# Fitting an antibody to a VapC toxin

How can an antibody grip a surface that mixes aromatic rings, small side chains and charges of both signs? Nonpolar patches favor burial, but any polar group buried alongside them needs a partner to replace its water. That was the problem posed by this largely helical site on a type II toxin-antitoxin system VapC family toxin from Chromatiaceae.

The target: MSLLDSSGWIEYFAEGPNAERFAPVVDDTSSLLVPTIVLHEVYRWADREGGESAASRSMATMQTGIVIDLDSDLAIASARAARNHRLPTADSIVYASAQSRGAIVWTQDEDFRDLPGVRYFPKVKVKRGA

The starting antibody Fv: VH: EVQLVESGGGLVQPGGSLRLSCAASGFTIRNAVMHWVRQAPGKGLEWIGEIVPSTGTTNVHEKFKDRFTISVDKAKNSAYLQMNSLRAEDTAVYYCTRMFLLFLRRNGLDVWGQGTLVTVSS VL: DIQLTQSPSSLSASVGDRVTITCRASESTLYFGKHRYQWYQQKPGKAPKLLIYAISRLQSGVPSRFSGSGSGTDFTLTISSLQPEDFATYYCQQIGSVITFGQGTKLEIK

Structure prediction before any mutation:
């Protein structure tokens, strides 16, 4: 089981330098967890980048994975993860979601860098294209 | 086998309405963006619009949005094009096609139906 | 809306020839930070067939004699050695919030 966070999804959709590291995770949708907070964050990014049609297409792609709702049990677990690992709210929901299903978090976000069960790929700085 | 089959075309008078169907097999439309494209006789391809079945969101070109509506029935694995207030210039072959979402950032329309002819004539 | 202008509108060529068809966009457009252009082949009475996606990537089952290239506003489809089955009409297509096709290029046997 794998969980790709918002930073990984954005890299994948934008075909950034690390996109090929995340591509195998996205290609195995039967083993891919998608927390609803990740849908929220990617929707906002995609809408800003290409409007509602781009956002809707990206949501369709992400929803080929296993969507995980934020229920009360997961909300409480995420609050504990935030305290125990000093994570921001959204990251704590991502991490707790992964732990609830024994999934590996794939990310470019350094907040996850030293946590168990994480594959961290530092963002590669690139020249902005035209 | 992945396949799209359009149906519902025919002869209609100006001002009339027609509903086209697109039945998908070999994949679930939930894993695609479904598109409608038309081609007038001897002319090029013209994009009408799309629907994202998983979200229900439609994007219909401004040229058509007052007269044409795209919908989906996920249980029947089908997409539909409702055309109202038809005009002679709407005479065309109408294709359904998909943008498949399970493979890397492919933005191509990789499967097309055979098309269905709509003739608007008085 | 972006406009795509193909050149030439039609051409005649012989089996074995190298053919180049160009597609010019009225403005440079990015979709998720990249230019996203496709090429389609259409034979009379048939539906279009995807040949090239993402400017230069070959669709599965398409012969390697087809290739795509380009950047900015100028994109090219090349057929390195024409075969009898390649005589058709070719369309470029751009994806954005709106999908746009070029007007088509008819390739005929000389």
């Amino acid at each position: 089981m794998s969980l790709l966070d918002s930073s990984g999804w954005i890299e994948y959709f934008a075909e950034g330098p690390n996109a090929e590291r995340f591509a195998p995770v996205v290609d195995d949708t039967s083993s891919l967890l998608v927390p609803t907070i990740v849908l929220h964050e990617v929707y906002r990014w995609a809408d800003r980048e290409g409007g509602e049609s781009a956002a809707s297409r990206s949501m369709a792609t992400m929803q080929t994975g296993i969507v995980i709702d934020l229920d009360s049990d997961l909300a409480i677990a995420s609050a504990r993860a935030a305290r125990n690992h000093r994570l921001p709210t959204a990251d704590s929901i991502v991490y707790a979601s992964a732990q609830s299903r024994g999934a590996i978090v794939w990310t470019q976000d350094e907040d996850f860098r030293d946590l168990p069960g994480v594959r961290y790929f530092p963002k590669v700085k690139v020249k902005r294209g035209a | 086998e992945v396949q799209l089959v359009e149906s519902g075309g025919g002869l209609v008078q100006p001002g009339g309405s027609l509903r086209l169907s697109c039945a998908a097999s070999g994949f679930t439309i939930r894993n695609a963006v479904m598109h409608w494209v038309r081609q007038a006789p001897g002319k090029g391809l013209e994009w009408i619009g799309e629907i994202v079945p998983s979200t229900g969101t439609t994007n219909v070109h401004e040229k058509f949005k007052d007269r044409f509506t795209i919908s989906v029935d996920k249980a029947k694995n089908s997409a539909y094009l409702q055309m109202n207030s038809l005009r002679a210039e709407d005479t065309a072959v109408y294709y359904c096609t998909r943008m498949f979402l399970l493979f890397l950032r492919r933005n191509g329309l990789d499967v097309w139906g055979q098309g269905t002819l709509v003739t608007v004539s008085s | 809306d972006i406009q795509l202008t193909q050149s030439p509108s039609s051409l005649s060529a012989s089996v074995g020839d190298r053919v180049t068809i160009t597609c010019r966009a009225s403005e440079s457009t990015l979709y998720f930070g990249k230019h996203r252009y496709q090429w389609y082949q259409q034979k009379p009475g048939k539906a279009p067939k995807l040949l090239i996606y993402a400017i230069s990537r070959l669709q599965s089952g398409v012969p390697s004699r087809f290739s795509g290239s380009g950047s900015g506003t100028d994109f090219t489809l090349t057929i390195s050695s024409l075969q009898p089955e390649d005589f058709a009409t070719y369309y470029c297509q751009q994806i954005g919030s709106v999908i746009t096709f070029g007007q088509g290029t008819k390739l005929e046997i000389k």

Every structure and outcome here came from computation, with no assay behind it. Antibody residues carry HC or LC, for heavy or light chain, and are numbered sequentially along each chain; residues without a prefix belong to the target. Each step modified the running best and was compared with it.

## Step 1

LC Arg36Gln with LC Ile99Asp was predicted to impair binding. LC Arg36 had formed a salt bridge with Glu15 and a hydrogen bond to the Phe13 backbone; the shorter, neutral glutamine kept neither. LC Asp99 gained a salt bridge with Arg57, apparently too little compensation, and the starting design stayed.

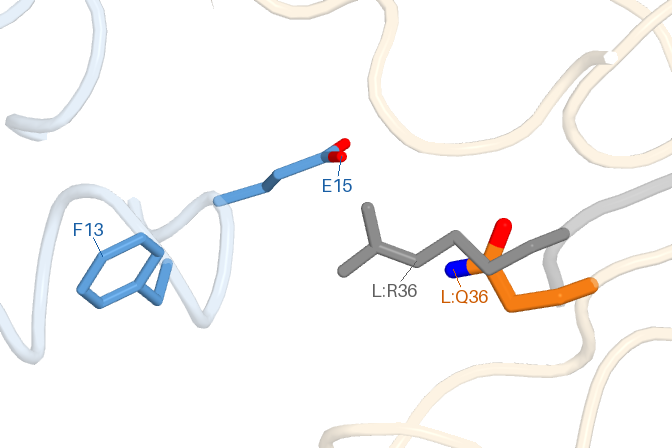
LC Arg36Gln near Phe13 and Glu15, with the old side chain gray, the new one orange and target residues blue. These views use one predicted model apiece and draw its polar contacts as dashes; some don't hold up in repeat predictions, and the text doesn't count them.

## Step 2

With LC Phe32Arg and LC Arg57His, the antibody was predicted to bind far more weakly. LC Phe32 had nestled among Phe13, Trp45, Ala46, Glu49 and Ala54, whereas LC Arg57 only grazed Glu15. The discarded variant could not be placed reliably, so blaming a charge in that mostly nonpolar pocket is an inference.

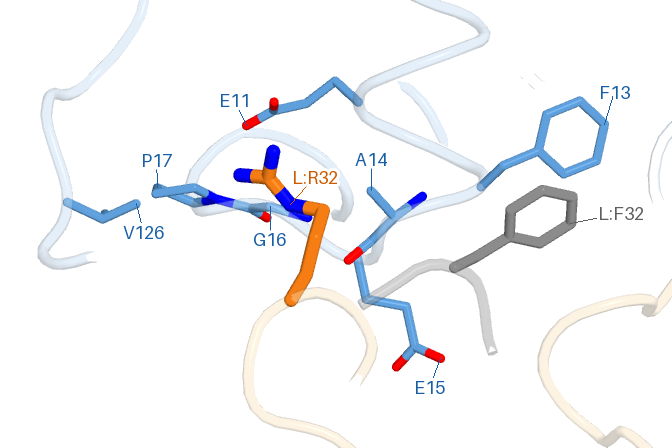
LC Phe32Arg near Phe13, Ala14 and Glu15, with the variant laid onto the earlier pose.

## Step 3

Combining HC Leu104Val and LC Phe32Tyr was predicted to weaken binding. Both gained hydrogen bonds, the valine's backbone to Tyr12 and the tyrosine to Ala54 and Ser58. However, LC position 32 lost Ala46 and Glu49, HC Arg105 stopped leaning on Tyr12, and LC Gly96 lost its bond to Arg57. The pair was dropped, with neither substitution clearly responsible.

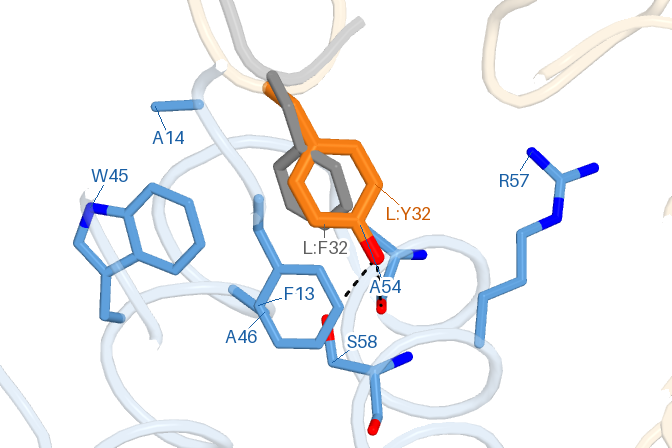
LC Phe32Tyr among Phe13, Trp45, Ala54 and Ser58.

## Step 4

Next came LC Tyr31Phe and LC Ser97Asn, together predicted to impair binding. LC Tyr31 had rested against Ala54 and hydrogen-bonded to Arg57, while LC Ser97 was peripheral. Losing the tyrosine hydroxyl may have mattered, but the modelled placement was too uncertain to tell. Neither was kept.

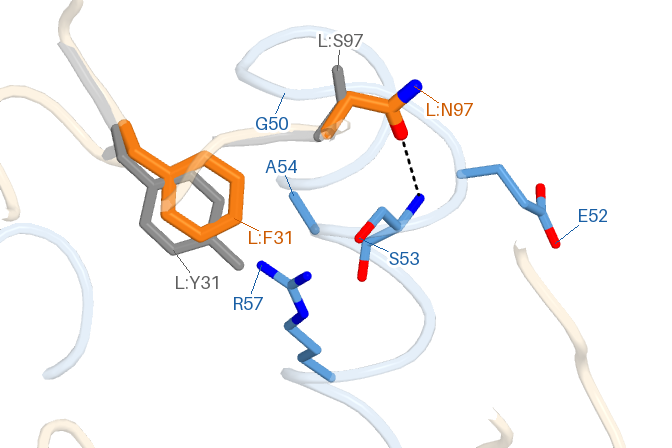
LC Tyr31Phe and LC Ser97Asn near Ser53, Ala54 and Arg57.

## Step 5

HC Glu50Asp with LC Phe32Glu was predicted to impair binding severely. Shortening HC Glu50 could have strained its salt bridge with Arg57, while the other substitution replaced a pocket-filling ring with an acid near Glu49. No trustworthy complex emerged to check either idea, and the starting design remained.

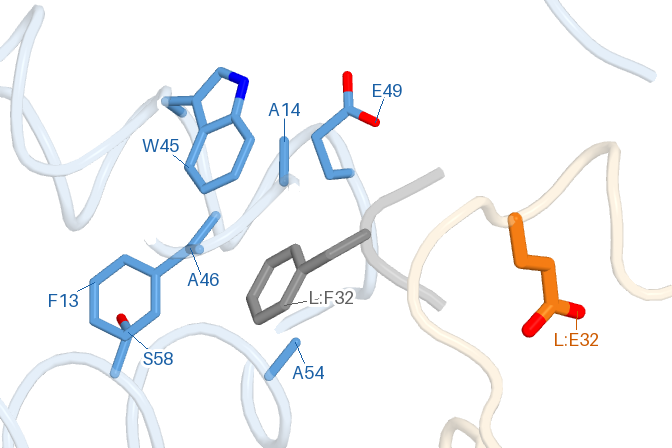
LC Phe32Glu near Phe13, Trp45 and Glu49, with the variant laid onto the earlier pose.

## Step 6

The variant carrying HC Thr55Leu and HC Leu104Ile was predicted to bind more tightly. The leucine settled against Ser56, which threonine had only brushed. The isoleucine still touched Tyr12 and added a backbone hydrogen bond to it. Better fit at either position could explain the gain, and this became the running best.

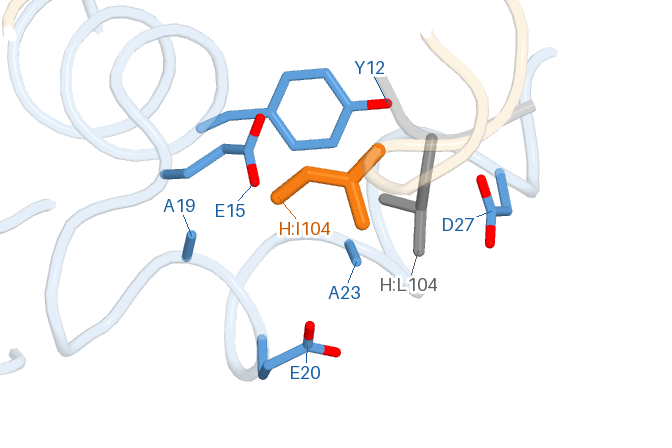
HC Leu104Ile near Tyr12, Glu15 and Glu20.

## Step 7

HC Met99Glu and HC Arg105Pro were together predicted to improve binding. Where methionine had scarcely reached Arg57, glutamate formed a salt bridge, and HC Val33 and HC Leu101 also closed around that arginine. HC Arg105 by now had no stable contact, nor did proline, but neighboring HC Arg106 gained a hydrogen bond to the Tyr12 backbone. Charge pairing and loop reshaping may both have helped; both substitutions stayed.

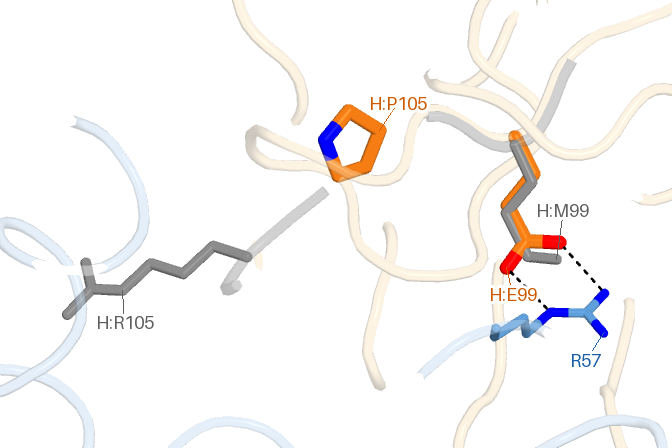
HC Arg105Pro and HC Met99Glu with Arg57, the old binder laid onto the new pose.

## Step 8

On its own, LC Phe32Tyr was predicted to improve binding. The ring retained Phe13, Trp45 and Ala54, while the residue added hydrogen bonds to Ser58 and the backbones of Glu49, Ala54 and Ser58. The pocket thus seemed to offer partners for a hydroxyl, and tyrosine was carried forward. Step 3 had differed in both its accompanying substitution and its background.

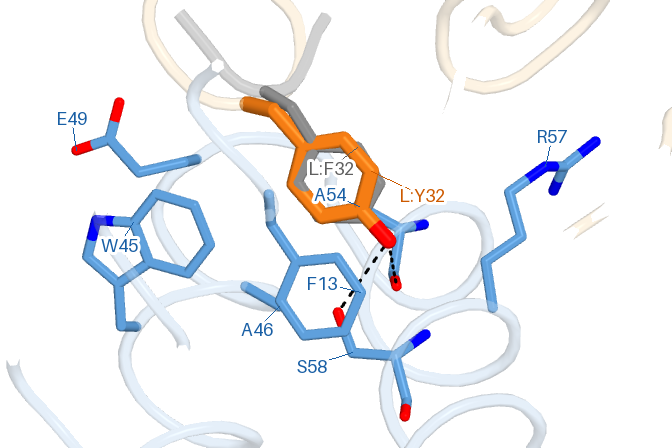
LC Phe32Tyr among Phe13, Trp45, Glu49, Ala54 and Ser58.

## Step 9

With HC Phe103Gly and LC His35Tyr, binding was predicted to tighten. Glycine gave up the ring's contact with Asp27, an acidic neighbor poorly suited to phenylalanine, while tyrosine lay against Gly129, which histidine had merely skimmed. HC Leu55 also reached Ala60, and HC Arg106 settled against Glu15. The pair joined the running best, their contributions unseparated.

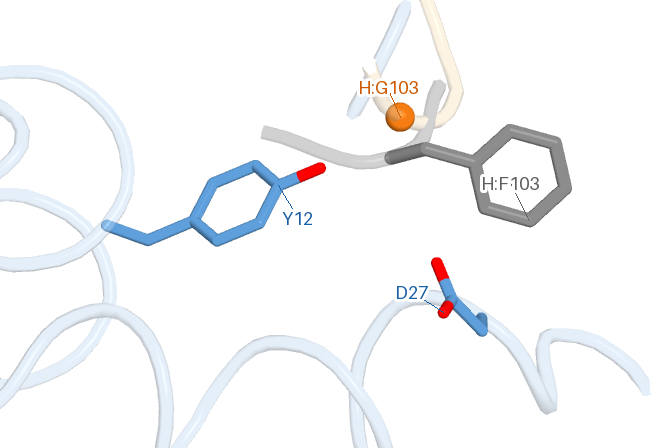
HC Phe103Gly near Tyr12 and Asp27.

## Step 10

HC Val33Glu alone was predicted to make binding far weaker. Valine had sat against Arg57, which already had HC Glu50 and HC Glu99 as partners. Another acid plausibly crowded like charges together while removing nonpolar contact, although the variant's placement was unreliable. Valine stayed.

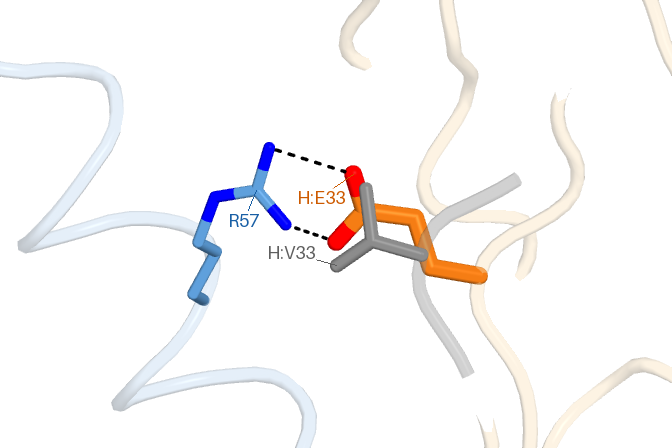
HC Val33Glu beside Arg57.

## Step 11

HC Ser54Arg with LC Arg57Glu was predicted to leave binding about the same. The new arginine extended across Ala60, Gln63 and Thr64, hydrogen-bonding to the Gln63 backbone, well beyond serine's reach. Meanwhile, reversing the charge at LC position 57 removed the salt bridge it had by then formed with Glu15. Gain and loss may have cancelled, and neither was adopted.

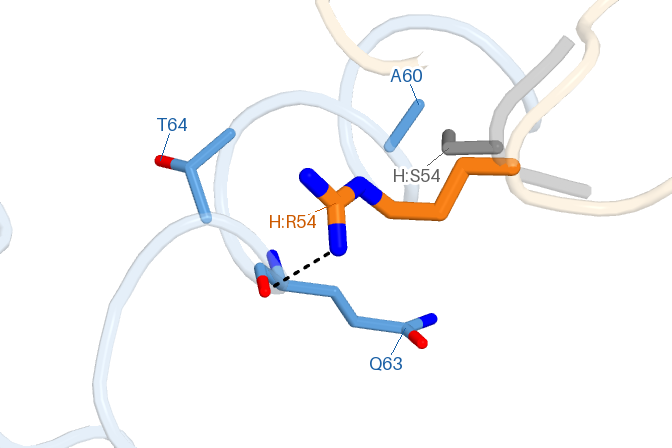
HC Ser54Arg near Ala60, Gln63 and Thr64.

## Step 12

Under HC Glu99Met and LC Tyr32Phe, two reversions, the antibody was predicted to bind more weakly. Methionine lost the salt bridge with Arg57; phenylalanine still filled the pocket but lacked tyrosine's hydrogen bonds. This agreed with steps 7 and 8, and the running best stood.

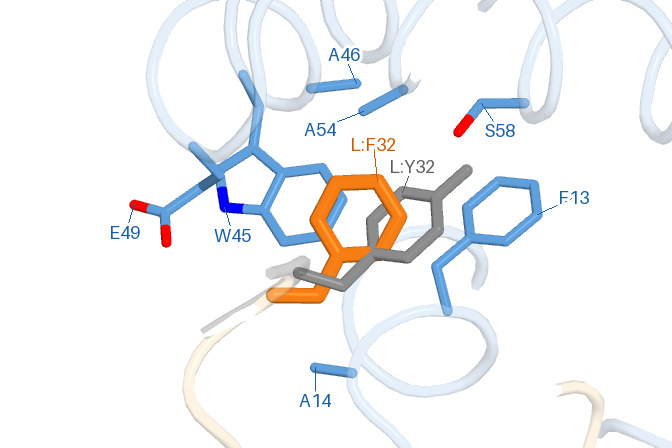
LC Tyr32Phe among Phe13, Trp45, Ala54 and Ser58.

## Step 13

LC Ala54Ser was predicted to make little difference to binding. Serine hydrogen-bonded to Glu15, which alanine had hardly touched, but HC Arg106 lost a hydrogen bond to Tyr12. One polar contact seemingly traded for another, and alanine remained.

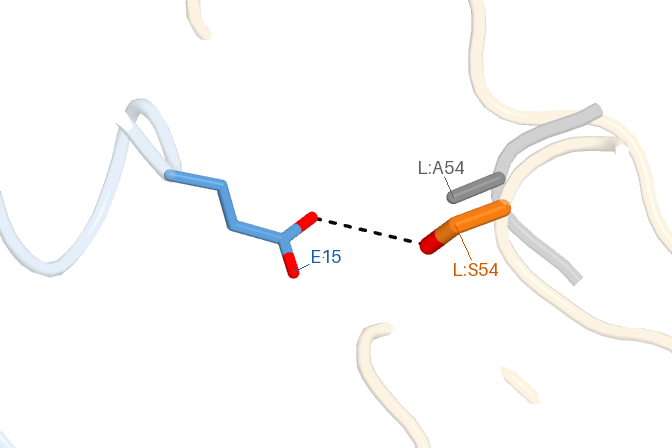
LC Ala54Ser beside Glu15.

## Step 14

Together, HC Arg106Gly and LC Tyr31Phe were predicted to impair binding. Glycine surrendered the arginine's salt bridge with Glu15 and hydrogen bonds to Tyr12. Phenylalanine stayed against Ser53, Ala54 and Arg57 but no longer hydrogen-bonded to them. Either loss could have mattered, and the pair was set aside.

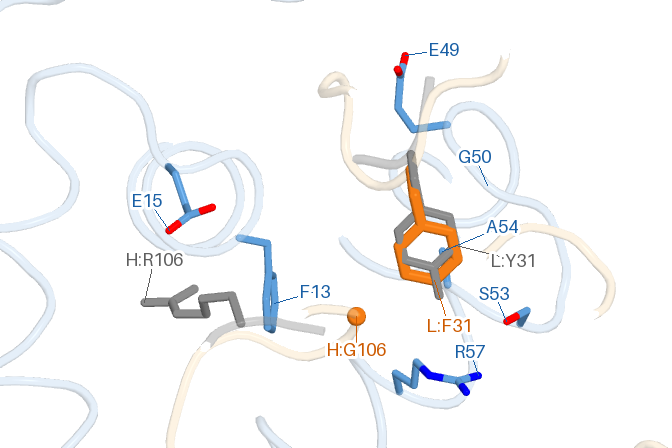
LC Tyr31Phe and HC Arg106Gly near Glu15, Ser53, Ala54 and Arg57.

## Step 15

For LC Leu30Lys, predicted binding was essentially unchanged. Leucine had touched Arg128, whereas lysine only approached Glu49. That contact appeared to contribute little, and the running best kept its leucine.

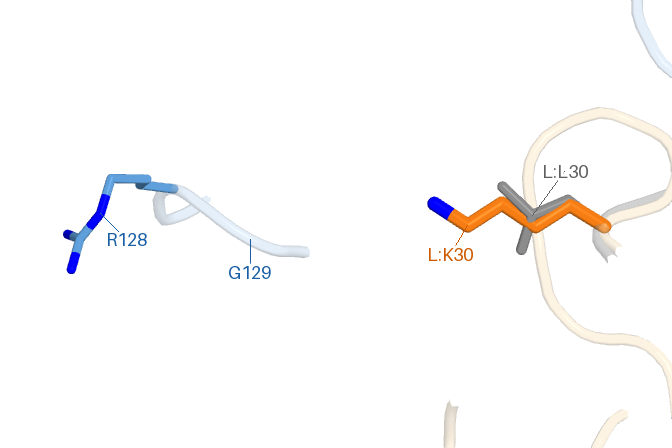
LC Leu30Lys near Arg128 and Gly129.

## The resulting design

The overall best came from step 9 and was predicted to bind far more tightly than the start, with a confidently modelled interface. It carried HC Thr55Leu, HC Met99Glu, HC Phe103Gly, HC Leu104Ile, HC Arg105Pro, LC Phe32Tyr and LC His35Tyr.

Its sequence: VH: EVQLVESGGGLVQPGGSLRLSCAASGFTIRNAVMHWVRQAPGKGLEWIGEIVPSLGTTNVHEKFKDRFTISVDKAKNSAYLQMNSLRAEDTAVYYCTREFLLGIPRNGLDVWGQGTLVTVSS VL: DIQLTQSPSSLSASVGDRVTITCRASESTLYYGKYRYQWYQQKPGKAPKLLIYAISRLQSGVPSRFSGSGSGTDFTLTISSLQPEDFATYYCQQIGSVITFGQGTKLEIK

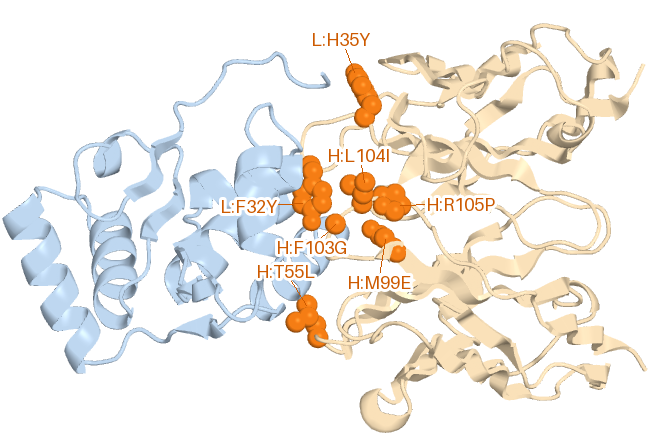
The final complex, target pale blue and binder pale orange, with side chains that differ from the start as orange spheres.

## What this target wants

The predictions favored an aromatic ring in the pocket of Phe13, Trp45 and Ala54, preferably LC Tyr32, whose hydroxyl could reach Ser58. Around Arg57, they favored acids at HC Glu50 and HC Glu99, nonpolar support from HC Val33 and HC Leu101, and hydrogen bonding from LC Tyr31. Glu15 and the neighboring backbone suited arginines, notably LC Arg36 and HC Arg106. At the edges, HC Leu55 and LC Tyr35 added surface contact, though much of this evidence came from paired substitutions.

The predictions argued against variants that put either charge at LC position 32, added an acid at HC position 33, or removed the LC Tyr31 hydroxyl or those arginines. New peripheral hydrogen bonds brought no predicted gain when existing polar contacts were lost alongside them.